# Fitting a minibinder to a PadR family regulator

A tyrosine stands out from a helix of the PadR family transcriptional regulator of Roseivirga, offering a broad aromatic surface among polar and charged neighbors. Here a 94-residue minibinder directed at this site is changed one mutation at a time. All structures and outcomes that follow are computed predictions, and none has been measured.

Target sequence: MKGIHLGEFEELVLLAVATLEDNAYAVSIQSELHERVDRKANISAIHTALYRMEDKGFLESTRGGAEAKRGGKNKRLFRVTTYGYNMLKESKATRESFWNVLPQISTN

Starting binder: EDEEEELAELLEELFDEVEVELDDILRELGEEDFDDEEELFDRLMRRVRRFVRRFLIERYGFSEEEVDEFLENMPDIKEVLDVLVEIAIERHRQ

This is the structural model for those sequences.
């Protein structure tokens, strides 16, 4: 359905999950957003985005097994699905279509 | 600093267990329970709030007063719980 869009924050969270690969959970995502793009995201807002995107099929998660770090406890890890990755590609392509035809812009 | 990390870990654990609890509750419901979804939502929210209270007391040693303050002063947590209940209902609607 073409009416499904990624919000700006959802896109950032989804990209962070993709970047973190096998280490994406709410806290690591929060750190990635802060470190990479200076976005200080509320941890609960990240949880909301993750749950909504998993419900939409953009993400999938596994509940961590006991083999995770002893001090790290079992963490719920998120991964971007093929569908989620295709949504990122569409979002990127949409933006690039405008960038590719922008006139020259002077800096003031 | 250590306090923000501890809160984040507590919340991650709490939300994960709430989702499991909701799954367990909803699996036992029949078709008639979904006839009034607003009533179902309110009923599930009451169950979730009771579960959260028990979780905080038993796992993290909160006093009853600390639980009340936690639930009253963190509206962002309520939003996550609302979302979890909404999604759980949707997934079990048949």

That tyrosine is the target's Tyr51. At the start it meets Phe15 from binder helix 1 and Val80, Leu84 and Ile87 from binder helix 5. Helix 1 also places Asp16 and Glu19 in salt bridges with the target's Arg63 and Arg76. Each round is compared with the working design, meaning the best binder so far.

1. Leu11Lys scores far below the starting design and is dropped. Leu11, in binder helix 1, only grazes the target's Ile43 and Ser44, yet with lysine there the binder cannot be placed reliably. A charge may be unwelcome beside the isoleucine, or the leucine may support the binder's own fold.

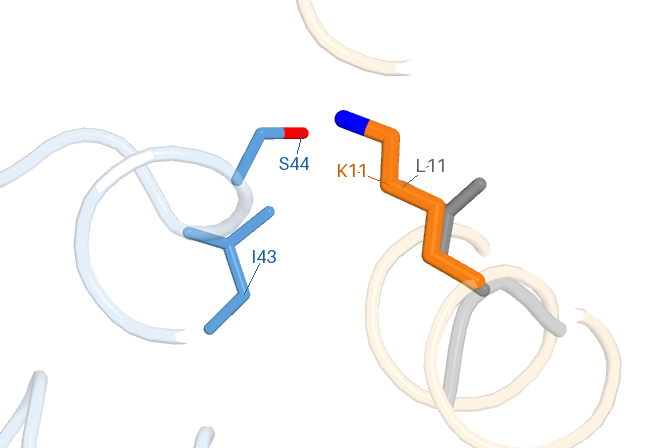
Leu11Lys laid onto the earlier pose, with the old side chain in gray, the new one in orange, and target Ile43 and Ser44 in blue. Dashes in these pictures mark polar contacts in a single prediction; some don't hold up in repeat predictions, and the text doesn't count them.

2. Asp76Ser scores about level with the working design, so aspartate stays. This helix 5 position exchanges a hydrogen bond to the target's Asn42 for one to nearby Ser44. One polar link appears to stand in for the other, with little need for the negative charge.

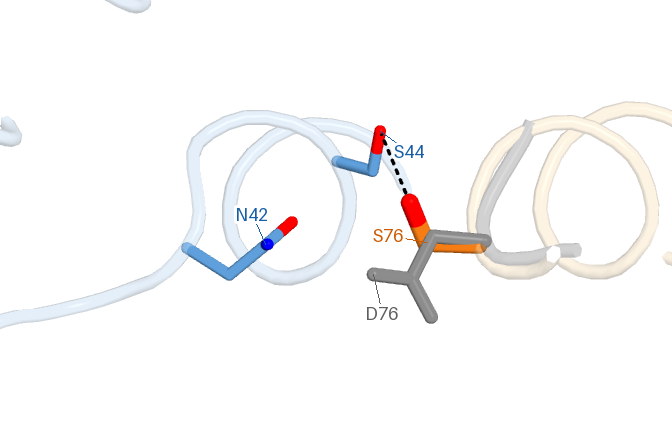
Asp76Ser beside target Asn42 and Ser44.

3. With Leu84Phe, the binder scores below the working design, and leucine is retained. Both side chains rest against the target's Tyr51, but the pose shifts. Binder Leu11 comes against target Ser44 and His47, while binder Asp76 exchanges its bond to Asn42 for a backbone hydrogen bond with Thr48, and binder Val80 leaves Ser44. The larger ring seems to fit only by displacing the binder.

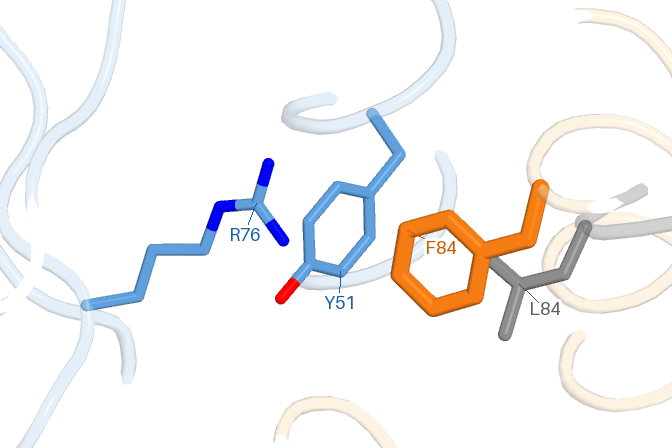
Leu84Phe with target Tyr51 and Arg76.

4. Asp16Tyr scores far above the working design and replaces it. The aspartate's salt bridges to the target's Arg63 and Arg76 give way to a ring lying against both arginines and the loop residues Asn74 and Lys75. Binder Asp23 gains a salt bridge to Arg63, and binder Glu19 settles against Arg76. The binder's Glu12 also trades target His47 for Lys75, and its Phe15 leaves Tyr51. Long, positively charged side chains pair well with aromatic rings, which plausibly repays the lost salt bridges.

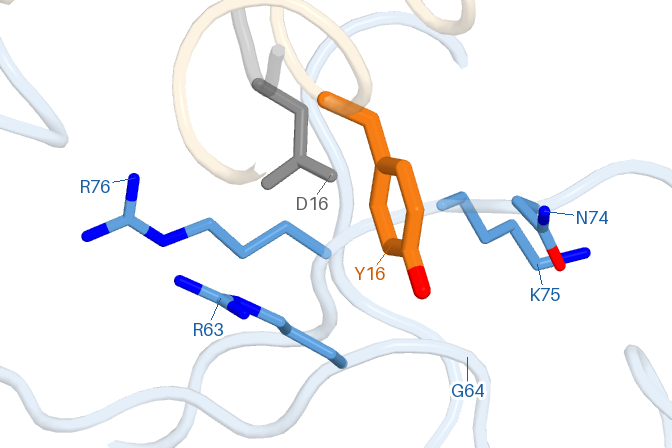
Asp16Tyr among target Arg63, Gly64, Asn74, Lys75 and Arg76.

5. Asp76His is set aside after scoring below the working design, which now carries Tyr16. Aspartate hydrogen-bonds to the target's Asn42 and sits against Ser44, whereas histidine hardly reaches either. Binder Glu19 also loses its salt bridge to target Arg63. Since serine was tolerated, the cost probably comes from bulk and a missing hydrogen bond more than from lost charge.

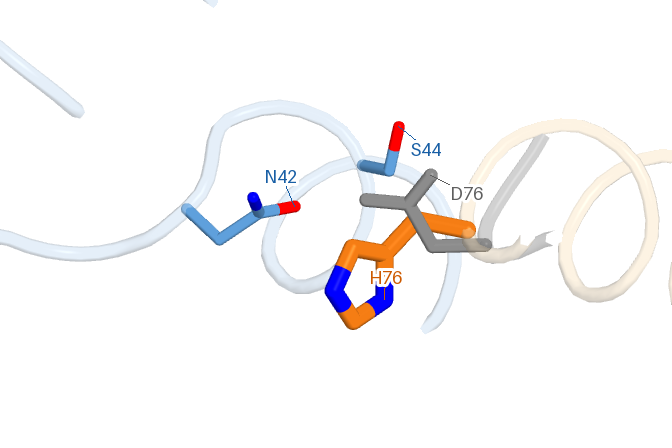
Asp76His beside target Asn42 and Ser44.

6. Phe15Tyr scores below the working design and is not kept. The ring stays against the target's His47 and gains a hydrogen bond to Ser44, but binder Glu12 loses contact with target Tyr25 and Lys75. Accommodating the hydroxyl may disturb helix 1 by more than the new bond is worth.

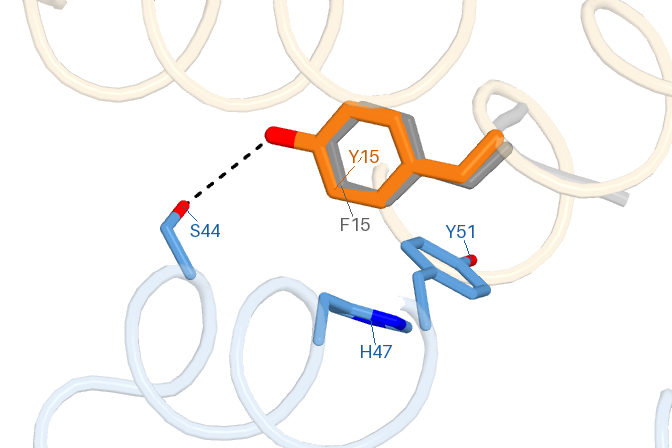
Phe15Tyr with target Ser44, His47 and Tyr51.

7. For Glu13Ser, the score falls far below that of the working design, so glutamate remains. Glu13 only brushes the target's Lys73 and Asn74, and serine finds no lasting partner. Its binder neighbor Glu12 also parts from target Lys75. These small changes hardly explain so large a fall, though longer-range attraction to the lysine-rich loop may contribute.

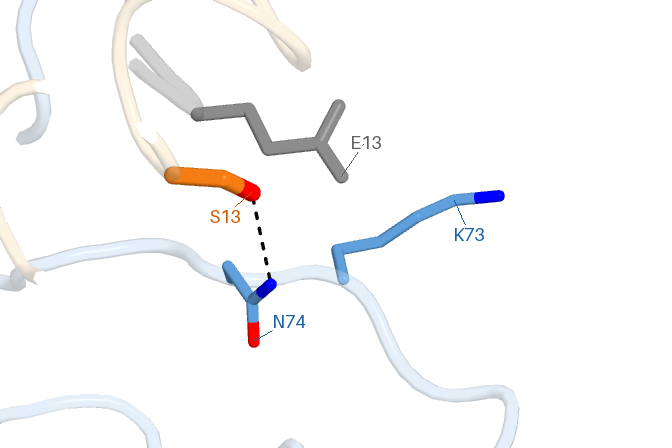
Glu13Ser near target Lys73 and Asn74.

8. Tyr16Phe scores below the working design, and tyrosine stays. Phenylalanine lies against the same target residues, Arg63, Asn74, Lys75 and Arg76, but the salt bridge from binder Glu19 to Arg63 disappears. The two side chains differ only by a hydroxyl, which may help position the ring in these polar surroundings.

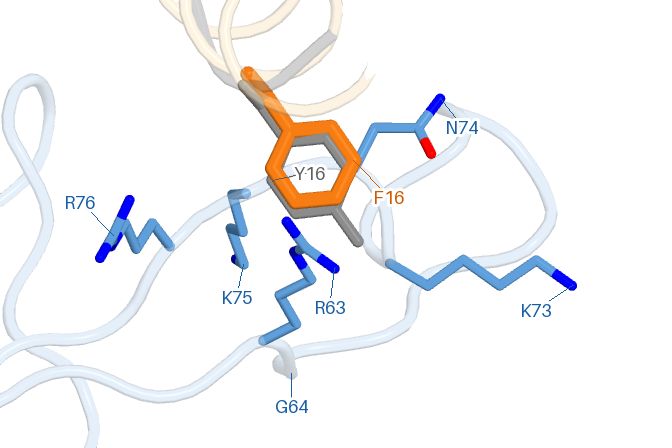
Tyr16Phe among target Arg63, Gly64 and Lys73 through Arg76.

9. The Arg91Phe variant scores below the working design and is discarded. Arg91, in binder helix 5, lies near the target's Arg76, another positive charge. Phenylalanine removes that apparent repulsion but makes no stable contact of its own. The contacts do not explain the result, although an exposed hydrophobic ring could be a liability.

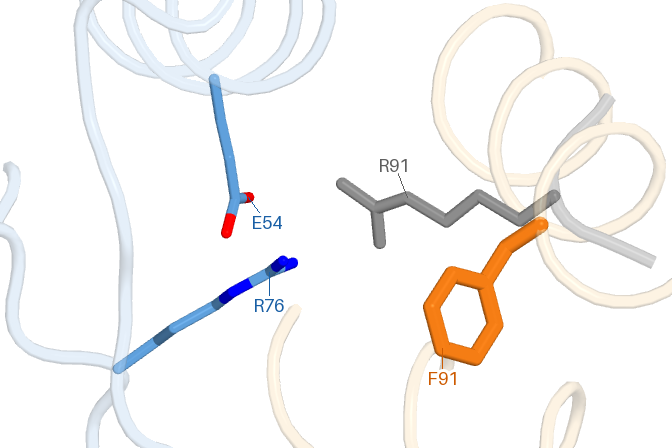
Arg91Phe with target Glu54 and Arg76.

10. Ile87Val scores above the working design and is carried forward with Tyr16. Isoleucine touches the target's Tyr51 and Asp55, while valine, one carbon smaller, keeps only Asp55 in this model. No new contact accounts for the gain. Less bulk may let binder helix 5 sit more comfortably against the target helix.

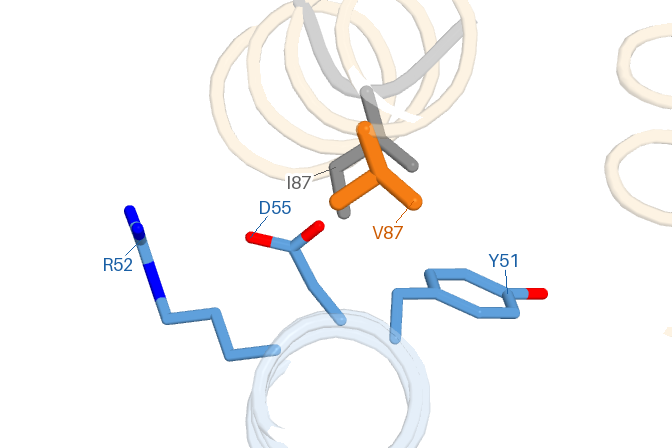
Ile87Val beside target Tyr51, Arg52 and Asp55.

11. Glu13Ala scores far below the new working design and is dropped. Glu13 now forms a salt bridge with the target's Lys73, which alanine cannot replace. Binder Glu12 also loses its contact with target Tyr25 and its hydrogen bonds to the backbone of Ala26 and Val27. Both serine and alanine at position 13 thus disturb Glu12, suggesting that the glutamate helps hold this stretch of helix in place.

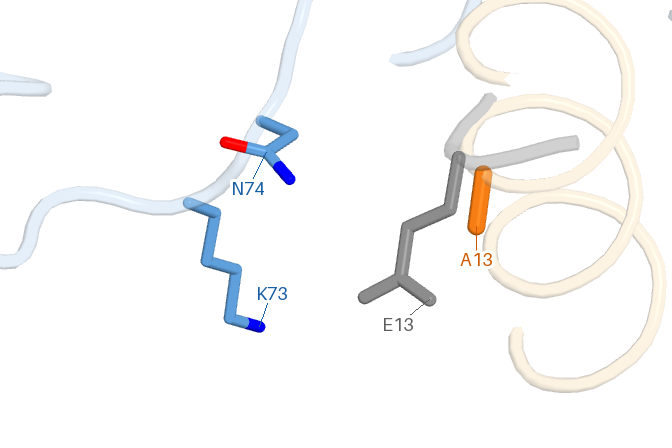
Glu13Ala near target Lys73 and Asn74.

12. With Glu12Thr, the binder scores far below the working design, which stays unchanged. Glutamate lies against the target's Tyr25 and Lys75 and hydrogen-bonds to the backbone of Ala26 and Val27. Threonine instead touches and hydrogen-bonds to target His47, while binder Glu9 meets Val27. Backbone amides at the start of a helix suit a carboxylate, and threonine probably lacks the reach and charge to serve them.

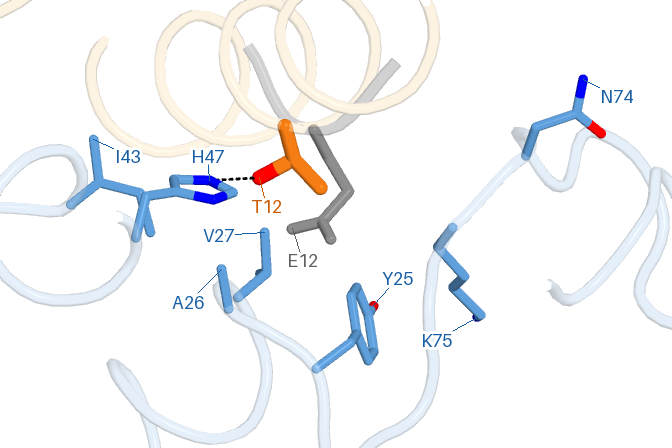
Glu12Thr with target Tyr25, Ala26, Val27, His47 and Lys75.

13. Glu9Val leaves the score about unchanged and is not adopted. Glu9 has no consistent target partner, whereas valine leans against the target's Lys73. The added contact appears to be worth little, perhaps because it involves a flexible lysine on a loop.

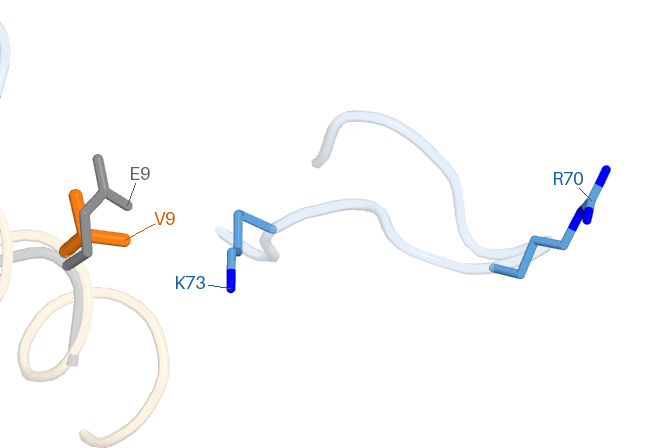
Glu9Val near target Arg70 and Lys73.

14. Val80Met scores far below the working design, so valine is kept. Val80 nestles against Ser44, His47 and Tyr51, on successive turns of the target helix. With methionine, no dependable arrangement of the complex emerges. The likely reason is that the helices approach too closely here to admit a longer side chain.

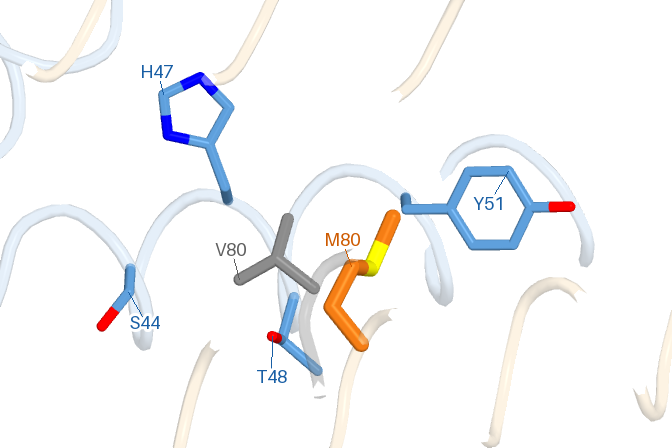
Val80Met with target Ser44, His47, Thr48 and Tyr51.

15. Glu19Asp scores above the working design and joins Tyr16 and Val87. Glutamate forms a salt bridge with the target's Arg63 and merely rests against Arg76. Aspartate pairs with both arginines and adds a backbone hydrogen bond with Arg63. The shorter acid seems to place its charge better, enough to outweigh binder Arg91 coming near the like charge of Arg63.

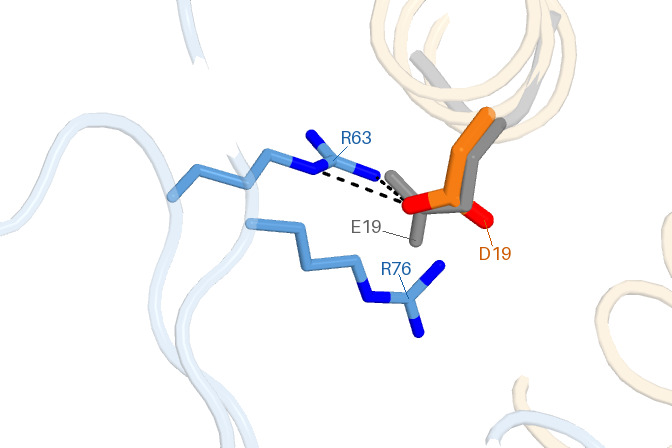
Glu19Asp beside target Arg63 and Arg76.

16. Glu12Thr, now made with Asp19 present, scores far below the working design and is discarded. Glu12 here touches the target's Tyr25 and Val27 and still bonds to the backbone of Ala26 and Val27. With threonine, the binder's placement becomes uncertain. Better pairing with the arginines apparently cannot make up for losing this anchor.

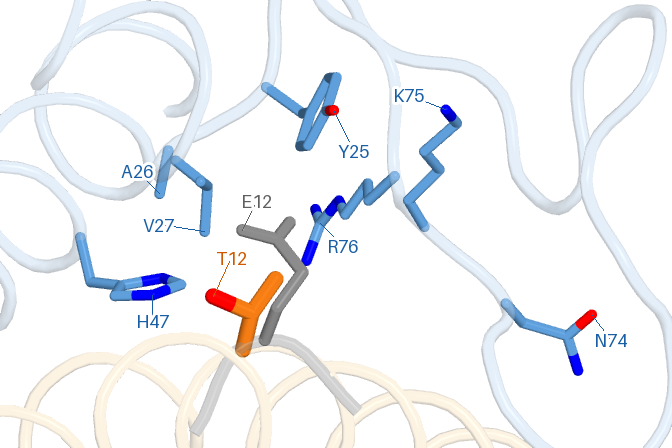
Glu12Thr laid onto the earlier pose, with target residues including Tyr25, Ala26, Val27 and His47.

The best design overall is Asp16Tyr + Glu19Asp + Ile87Val. It scores far above the start, and its interface is predicted with confidence.

Final binder: EDEEEELAELLEELFYEVDVELDDILRELGEEDFDDEEELFDRLMRRVRRFVRRFLIERYGFSEEEVDEFLENMPDIKEVLDVLVEVAIERHRQ

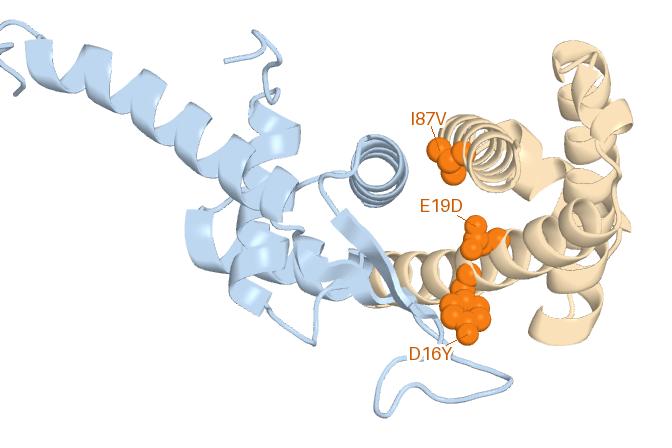
The final complex, with the target in pale blue, the binder in pale orange, and the side chains changed by Asp16Tyr + Glu19Asp + Ile87Val as orange spheres.

On binder helix 1, the predictions favor an aromatic ring flanked by acids. Tyr16 lies against the target's Arg63 and Asn74 through Arg76, and in the final model it hydrogen-bonds to the backbone of Gly64, which may explain its edge over phenylalanine. Binder Asp19 pairs with both target arginines, and Asp23 with Arg63. Binder Glu12 reaches the target backbone at Ala26 and Val27, apparently supported by its neighbor Glu13, while binder Phe15 covers target His47.

On binder helix 5, the predictions favor compact aliphatic side chains along the target helix bearing Tyr51: valine at 80, 83 and 87, and leucine at 84. Position 76 suits a small hydrogen-bonding residue such as aspartate or serine. Predicted binding suffers from extra bulk at binder positions 76, 80 and 84, short neutral residues at 12 or 13, lysine at 11, tyrosine at 15 and phenylalanine at 91.